# Antibody Fv variants against a bacterial DGC domain-containing protein

Target, a bacterial DGC domain-containing protein: MSTNKIGVIACSGEECLGGTISRLAVRKTMEELRPGTTTTLCLPLFIAGDGGEREFAEKYPTIAVDGCSKCCAKRAIEKYSNAVAGSVDIAQIIGLEAALGNPLSTRYLTAEHLELVNKTAAEICKIYDDIEAQQS

Starting Fv, numbered sequentially along each chain: VH: QVQLVQSGAEVKKPGASVKVSCKAFGYTFTDHNMHWVRQAPGQGLEWVGWISPLDGRTNYAQKFQGRVTMTRDTSISTAYMELSRLRSDDTAVYYCARQDYNLPVLEIWGQGTMVTVSS VL: DIQMTQSPSSVSASVGDRVTIACRASESFVYWRNWYQQRPGKAPQLLIYAASRLQSGVPSRFSGSGSGTDFTLTINSLQPEDFATYYCQQYNGKSYTFGGGTKLEIK

Modelled complex:
Amino acid sequence: MSTNKIGVIACSGEECLGGTISRLAVRKTMEELRPGTTTTLCLPLFIAGDGGEREFAEKYPTIAVDGCSKCCAKRAIEKYSNAVAGSVDIAQIIGLEAALGNPLSTRYLTAEHLELVNKTAAEICKIYDDIEAQQS
Amino acid sequence: QVQLVQSGAEVKKPGASVKVSCKAFGYTFTDHNMHWVRQAPGQGLEWVGWISPLDGRTNYAQKFQGRVTMTRDTSISTAYMELSRLRSDDTAVYYCARQDYNLPVLEIWGQGTMVTVSS
Amino acid sequence: DIQMTQSPSSVSASVGDRVTIACRASESFVYWRNWYQQRPGKAPQLLIYAASRLQSGVPSRFSGSGSGTDFTLTINSLQPEDFATYYCQQYNGKSYTFGGGTKLEIK
């Protein structure tokens, strides 16, 4: 608990491409790009009222990564814990129409899908790095 | 062009209420939280709170809990701040300020509304 | 909540001088550190965010640094248009808190 911790919470949407991209980008951030200091939060558990998930977002800076401009992850954190430390909306990155497009199977990702995941993860990391640099 | 235009100056008696408006131009009103910040004459900036125009959620500074109400009307892209039970030390310029879409920073400010509370 | 102590409260300096303004948070639990400029009779304007990043259109003579409880704003080669009051500001997930301000007067 003395280490810097930054939470990243993905939209849990299964109805659109943006939801799929949000989950994959958060996983890439946690596992590959910023391992050891990122903590993902479970949005359904957070909404269901888990004290541990809500307490984390109260104590530690948390970045919301939303699949579309409904901003469900951002709104949930702000409703039940604190305002977010930063926000990423995939609709702002790839356009609302594309973000609301058909979800794609994670088993058969194309290079085009991986590029969108990489773009989104890069945006997450920019906000992450700004927060981390301020917390020495 | 992105712009915030606020209602005109107000003069009120102690115990009254005031409602200040902030009309947004040049952007999607529901995309950005709207903050209110006040400045008493010759003094510094004091954060009052914010409202999400998307769903009406609010977060108020503790000092103003119970006296401030923030609302919005998305059909006319306008945010409101109402302060009740006014005291002479509520005399200040009240600013609205738009938060950045991604970051917790106040990037665009209205021109301010002078509220004077005097007997 | 968090108090922001800003120093000095005022400073008088000449065109071309280097000026440094300091800000200290009462607690280290701060996510974001920003600076605002307010010219006389005008609304505040965002100057620096994330402690050190310049807002678009801000001249390179402005710089910011710091982390934890202490952060600073520096103006290199002061210009007449820099006559203003400067406010530091913190965000900690709960509240936005401003420092008391530093009035910069140009001789």

Every structure and binding outcome described here was predicted by computation rather than measured.

## 1. Heavy N102D

Heavy N102, in CDR-H3, hydrogen-bonded to the backbone of target strand residue S87 through both its backbone and its side chain. Mutation to aspartate decreased predicted affinity sharply, and no reliable pose emerged. Aspartate lacks the amide's hydrogen-bond donor and may have placed an uncompensated charge against the strand.

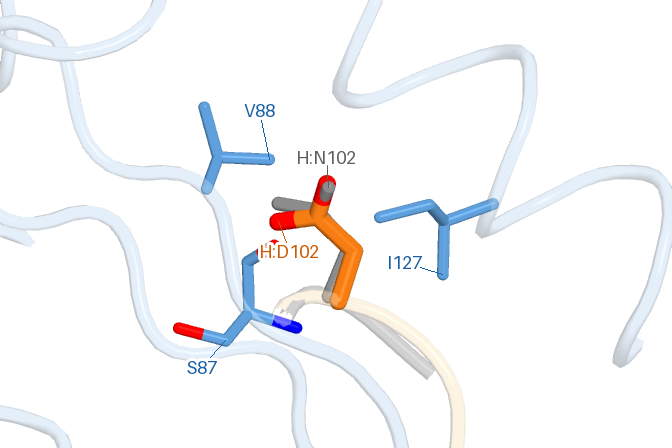
Heavy N102D overlaid on the earlier pose, with the old side chain gray, the new one orange and target S87, V88 and I127 blue. These views use one predicted model apiece and draw its polar contacts as dashes; some don't hold up in repeat predictions, and the text doesn't count them.

## 2. Heavy Y101L

Leucine replaced heavy Y101, which hydrogen-bonded to target D89 and lay against D89 and Q92. By the model, this variant was far less likely to bind. Its placement was uncertain, but leucine presumably lacked the reach and hydroxyl that these polar neighbors favored.

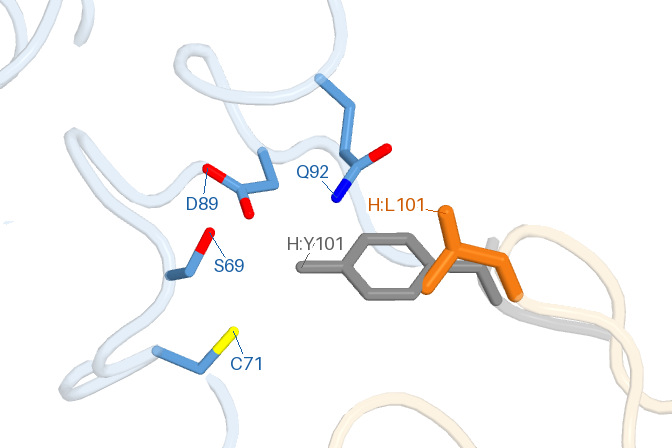
Heavy Y101L overlaid on the earlier pose, near target S69, C71, D89 and Q92.

## 3. Light K94L

Light K94, in CDR-L3, rested against target loop residue N82. Leucine here was predicted to impair binding severely, and the complex could not be modelled with confidence. The original contact does not readily explain so large an effect.

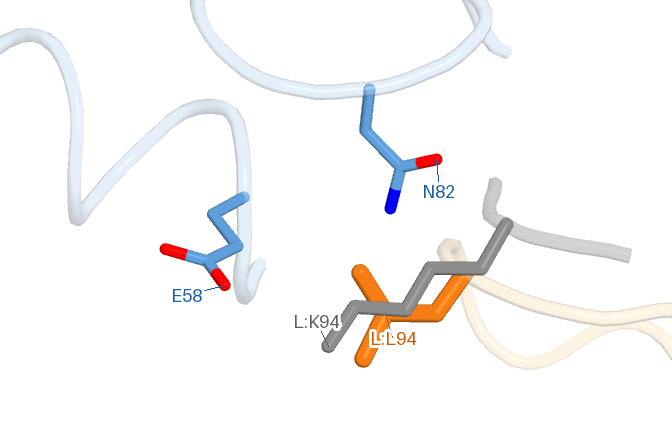
Light K94L with target E58 and N82.

## 4. Heavy D55Y

Heavy D55, in CDR-H2, formed a salt bridge with target helix residue R75. The tyrosine variant was far inferior by the score and had no dependable pose. Loss of the charge pair, perhaps compounded by the bulky ring, was the likely cause.

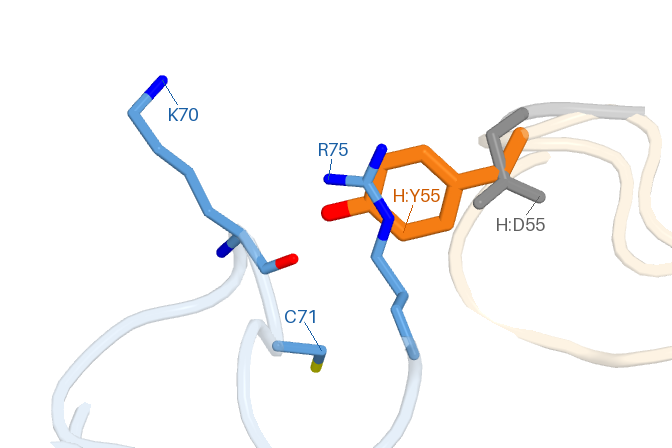
Heavy D55Y overlaid on the earlier pose, near target K70, C71 and R75.

## 5. Light G93Y

Light G93, in CDR-L3, shared a main-chain hydrogen bond with target A83. With tyrosine in its place, predicted binding was greatly reduced. The model found no convincing arrangement, possibly because this close approach required glycine's small size or backbone flexibility.

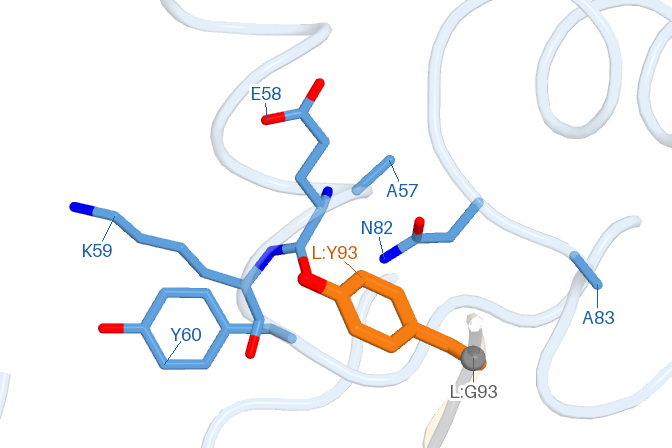
Light G93Y overlaid on the earlier pose, near target E58, Y60, N82 and A83.

## 6. Heavy R57N

Heavy R57, in CDR-H2, lay against target R75, E78 and K79, forming a salt bridge with E78 but also approaching the positive charge of R75. Mutation to asparagine increased predicted affinity, and this variant replaced the starting Fv as the working design. Heavy N57 only grazed target E78 and K79. Relief of repulsion on this largely basic patch probably outweighed the lost salt bridge.

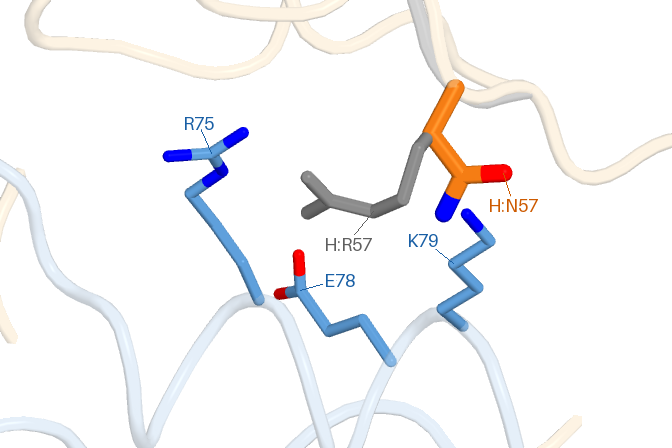
Heavy R57N with target R75, E78 and K79.

## 7. Light W32F

Light W32, in CDR-L1, hydrogen-bonded to the backbone of target A85 and contacted helix residues D130 and I131. Phenylalanine was predicted to impair binding and was not kept. Light F32 touched target I131 and Q134, and light F29 gained contact with target P61, but the A85 bond disappeared. The indole NH, which phenylalanine lacks, probably mattered.

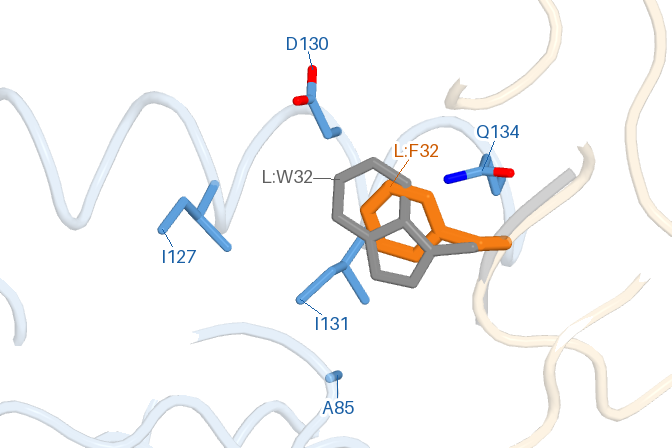
Light W32F with target A85, I127, D130, I131 and Q134.

## 8. Heavy N102T

Heavy N102, the hydrogen-bonding partner of target S87, was next changed to threonine. This variant scored as far inferior to the working design and could not be placed reliably. Together with the aspartate result, this suggested that the strand favored the particular reach and donor group of asparagine over polarity alone.

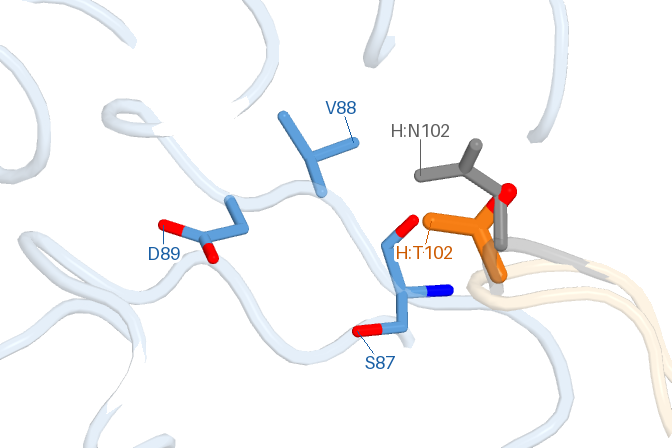
Heavy N102T overlaid on the earlier pose, near target S87, V88 and D89.

## 9. Light R53E

Light R53, in CDR-L2, formed a salt bridge with target D130. Predicted affinity decreased steeply with glutamate, and no trustworthy pose was obtained. The mutation probably turned an attraction into repulsion between two carboxylates.

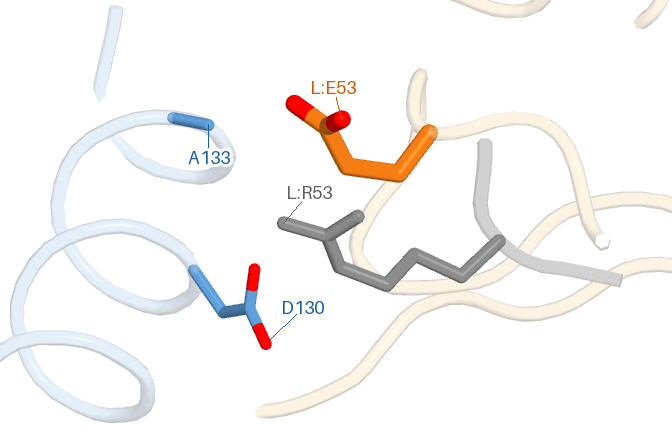
Light R53E with target D130 and A133.

## 10. Light R33F

Light R33, in CDR-L1, lay against target Q134 and hydrogen-bonded to it through both main chain and side chain. Phenylalanine was predicted to improve binding and joined heavy R57N in the working design. Light F33 retained only the main-chain bond, so the arginine side chain appeared dispensable. The contacts do not explain the gain itself.

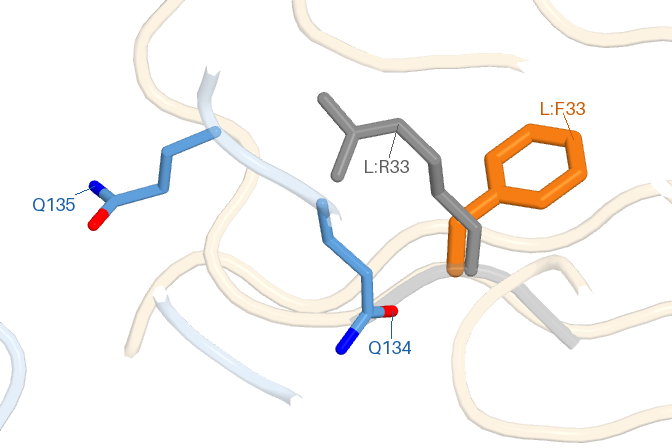
Light R33F with target Q134 and Q135.

## 11. Heavy D55K

Lysine replaced heavy D55, the salt-bridge partner of target R75. The model judged this variant much less likely to bind and left its orientation unresolved. Lysine probably repelled R75, although the similar result with neutral tyrosine pointed to loss of the acid as the shared problem.

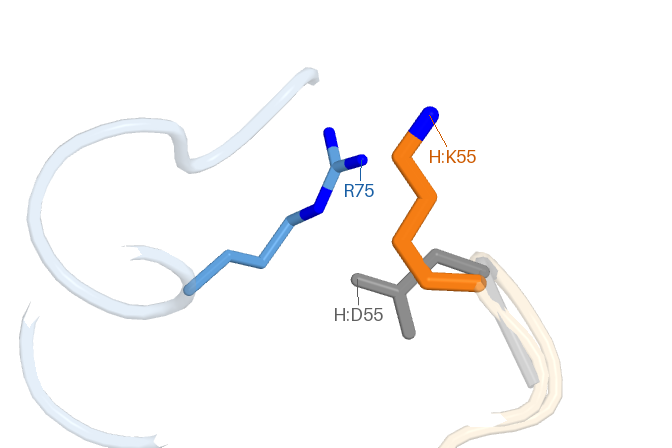
Heavy D55K overlaid on the earlier pose, beside target R75.

## 12. Light Y91F

Light Y91, in CDR-L3, contacted target A83 and V84 and hydrogen-bonded to their backbone. Predicted binding was improved by phenylalanine, and the mutation was carried forward. Light F91 gave up the hydrogen bonds but extended its contacts to target A85. Without the hydroxyl, the ring may have settled more snugly against these small nonpolar residues.

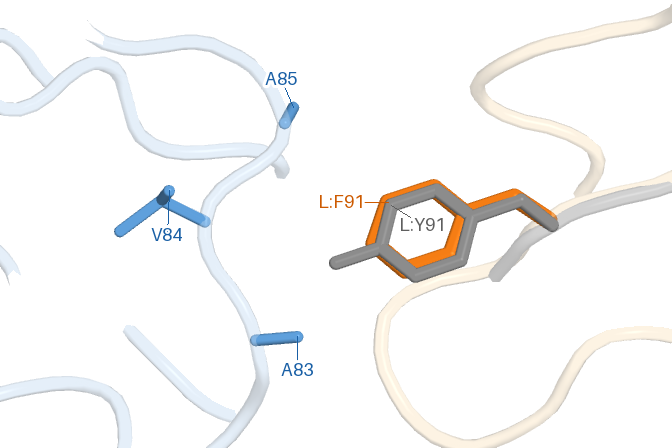
Light Y91F with target A83, V84 and A85.

## 13. Light R53N

Light R53, still paired with target D130, was changed to asparagine. Predicted binding was essentially unchanged, and the working design kept arginine. Light N53 made only marginal contact with D130. The salt bridge therefore seemed to add little, which supported repulsion as the reason for the earlier glutamate result.

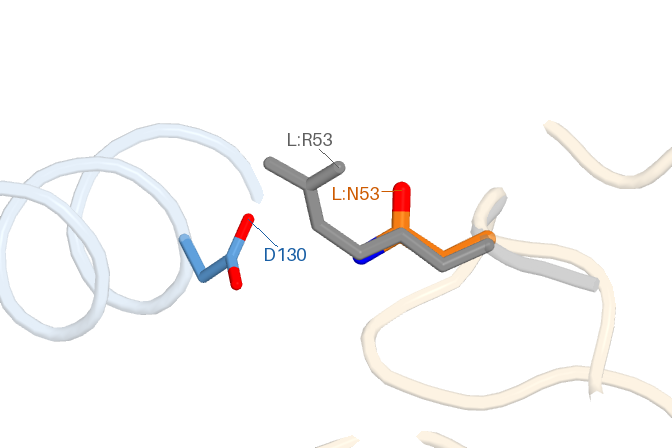
Light R53N with target D130.

## 14. Heavy L54I

Heavy L54, in CDR-H2, leaned on target R75. The isoleucine variant was about level by the score and was not adopted. Heavy I54 made the same contact, suggesting that either aliphatic shape could cover the arginine.

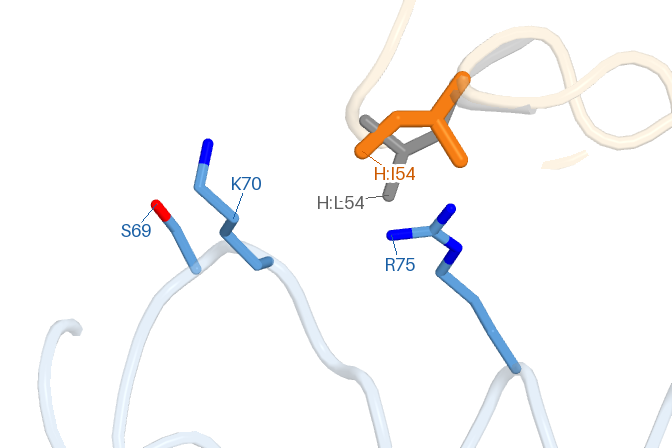
Heavy L54I with target S69, K70 and R75.

## 15. Light Y31F

In the working design, light Y31 of CDR-L1 lay against target Y60 and P61 and hydrogen-bonded to the backbone of K59. Phenylalanine left predicted affinity about the same, so tyrosine stayed. Light F31 preserved the ring contacts without the hydrogen bond, while light A51 gained contact with target Q134. The ring probably supplied most of this position's contribution.

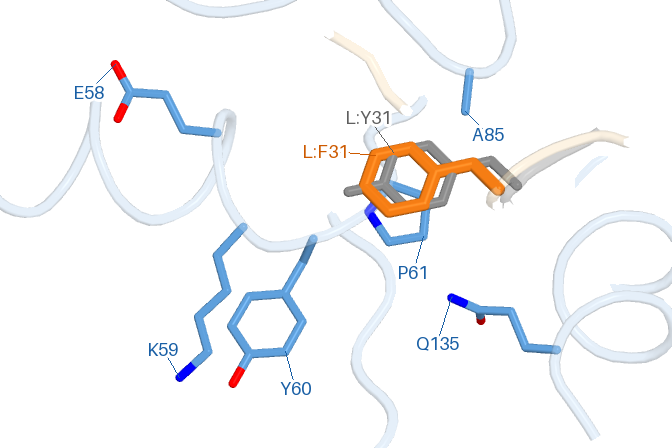
Light Y31F with nearby target residues, including K59, Y60 and P61.

## 16. Light W32R

Arginine replaced light W32, which at this stage hydrogen-bonded to the target A85 backbone and contacted A85, D130, I131 and Q134. Predicted binding was strongly reduced. Light R32 kept the hydrogen bond and formed a salt bridge with target D130, but lost the ring's packing. Elsewhere, light K94 regained contact with target N82, light Y31 lost its bond to target K59, and light F91 lost contact with target A85. Polar interactions apparently could not replace the broad aromatic surface.

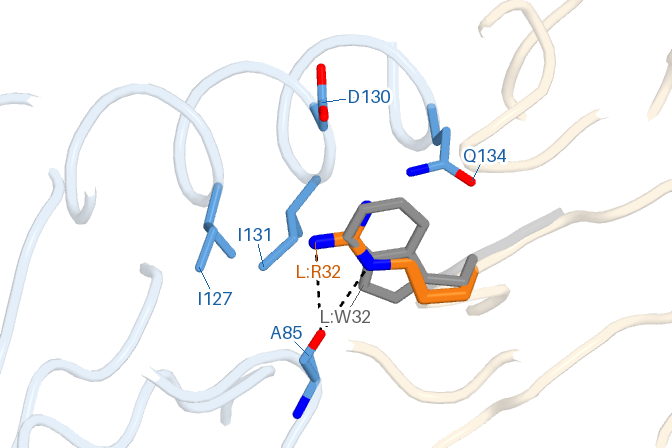
Light W32R with target A85, I127, D130, I131 and Q134.

## Final design and target preferences

The best design combined heavy R57N, light R33F and light Y91F. It was far superior to the starting Fv by the score, and its interface was modelled with confidence.

Final Fv: VH: QVQLVQSGAEVKKPGASVKVSCKAFGYTFTDHNMHWVRQAPGQGLEWVGWISPLDGNTNYAQKFQGRVTMTRDTSISTAYMELSRLRSDDTAVYYCARQDYNLPVLEIWGQGTMVTVSS VL: DIQMTQSPSSVSASVGDRVTIACRASESFVYWFNWYQQRPGKAPQLLIYAASRLQSGVPSRFSGSGSGTDFTLTINSLQPEDFATYYCQQFNGKSYTFGGGTKLEIK

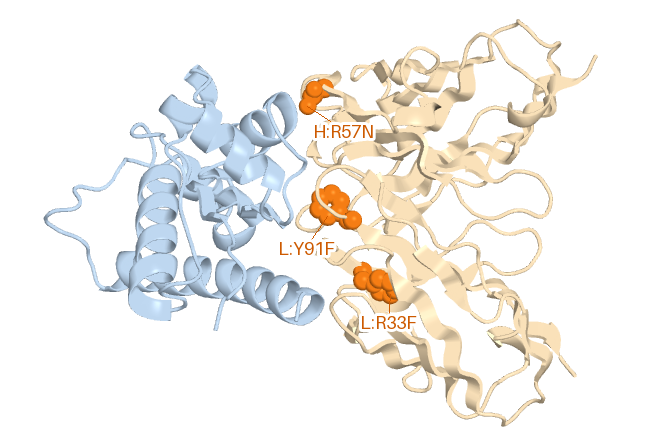
The final complex, with the target pale blue, the binder pale orange and the side chains that differ from the start as orange spheres.

On the heavy chain, the predictions favored asparagine at 102 against the target S87 backbone, tyrosine at 101 beside target D89 and Q92, and aspartate at 55 opposite target R75. Near that same arginine, neutral asparagine was preferred to arginine at heavy 57, while heavy 54 accepted leucine or isoleucine.

On the light chain, they favored tryptophan at 32, the only residue tried there that both bonded to target A85 and packed against the D130–Q134 helix. Glycine at light 93 and phenylalanine at light 91 suited the target loop around A83. Phenylalanine was preferred to arginine at light 33, and lysine to leucine at light 94, for reasons the contacts left unclear.

The predictions argued against placing like charges beside target R75 or D130, adding bulk at light 93, or trading the light W32 ring for a salt bridge. Not every polar contact needed preserving: the hydroxyls of light Y31 and Y91 and the salt bridge of light R53 could each be removed without reducing predicted binding.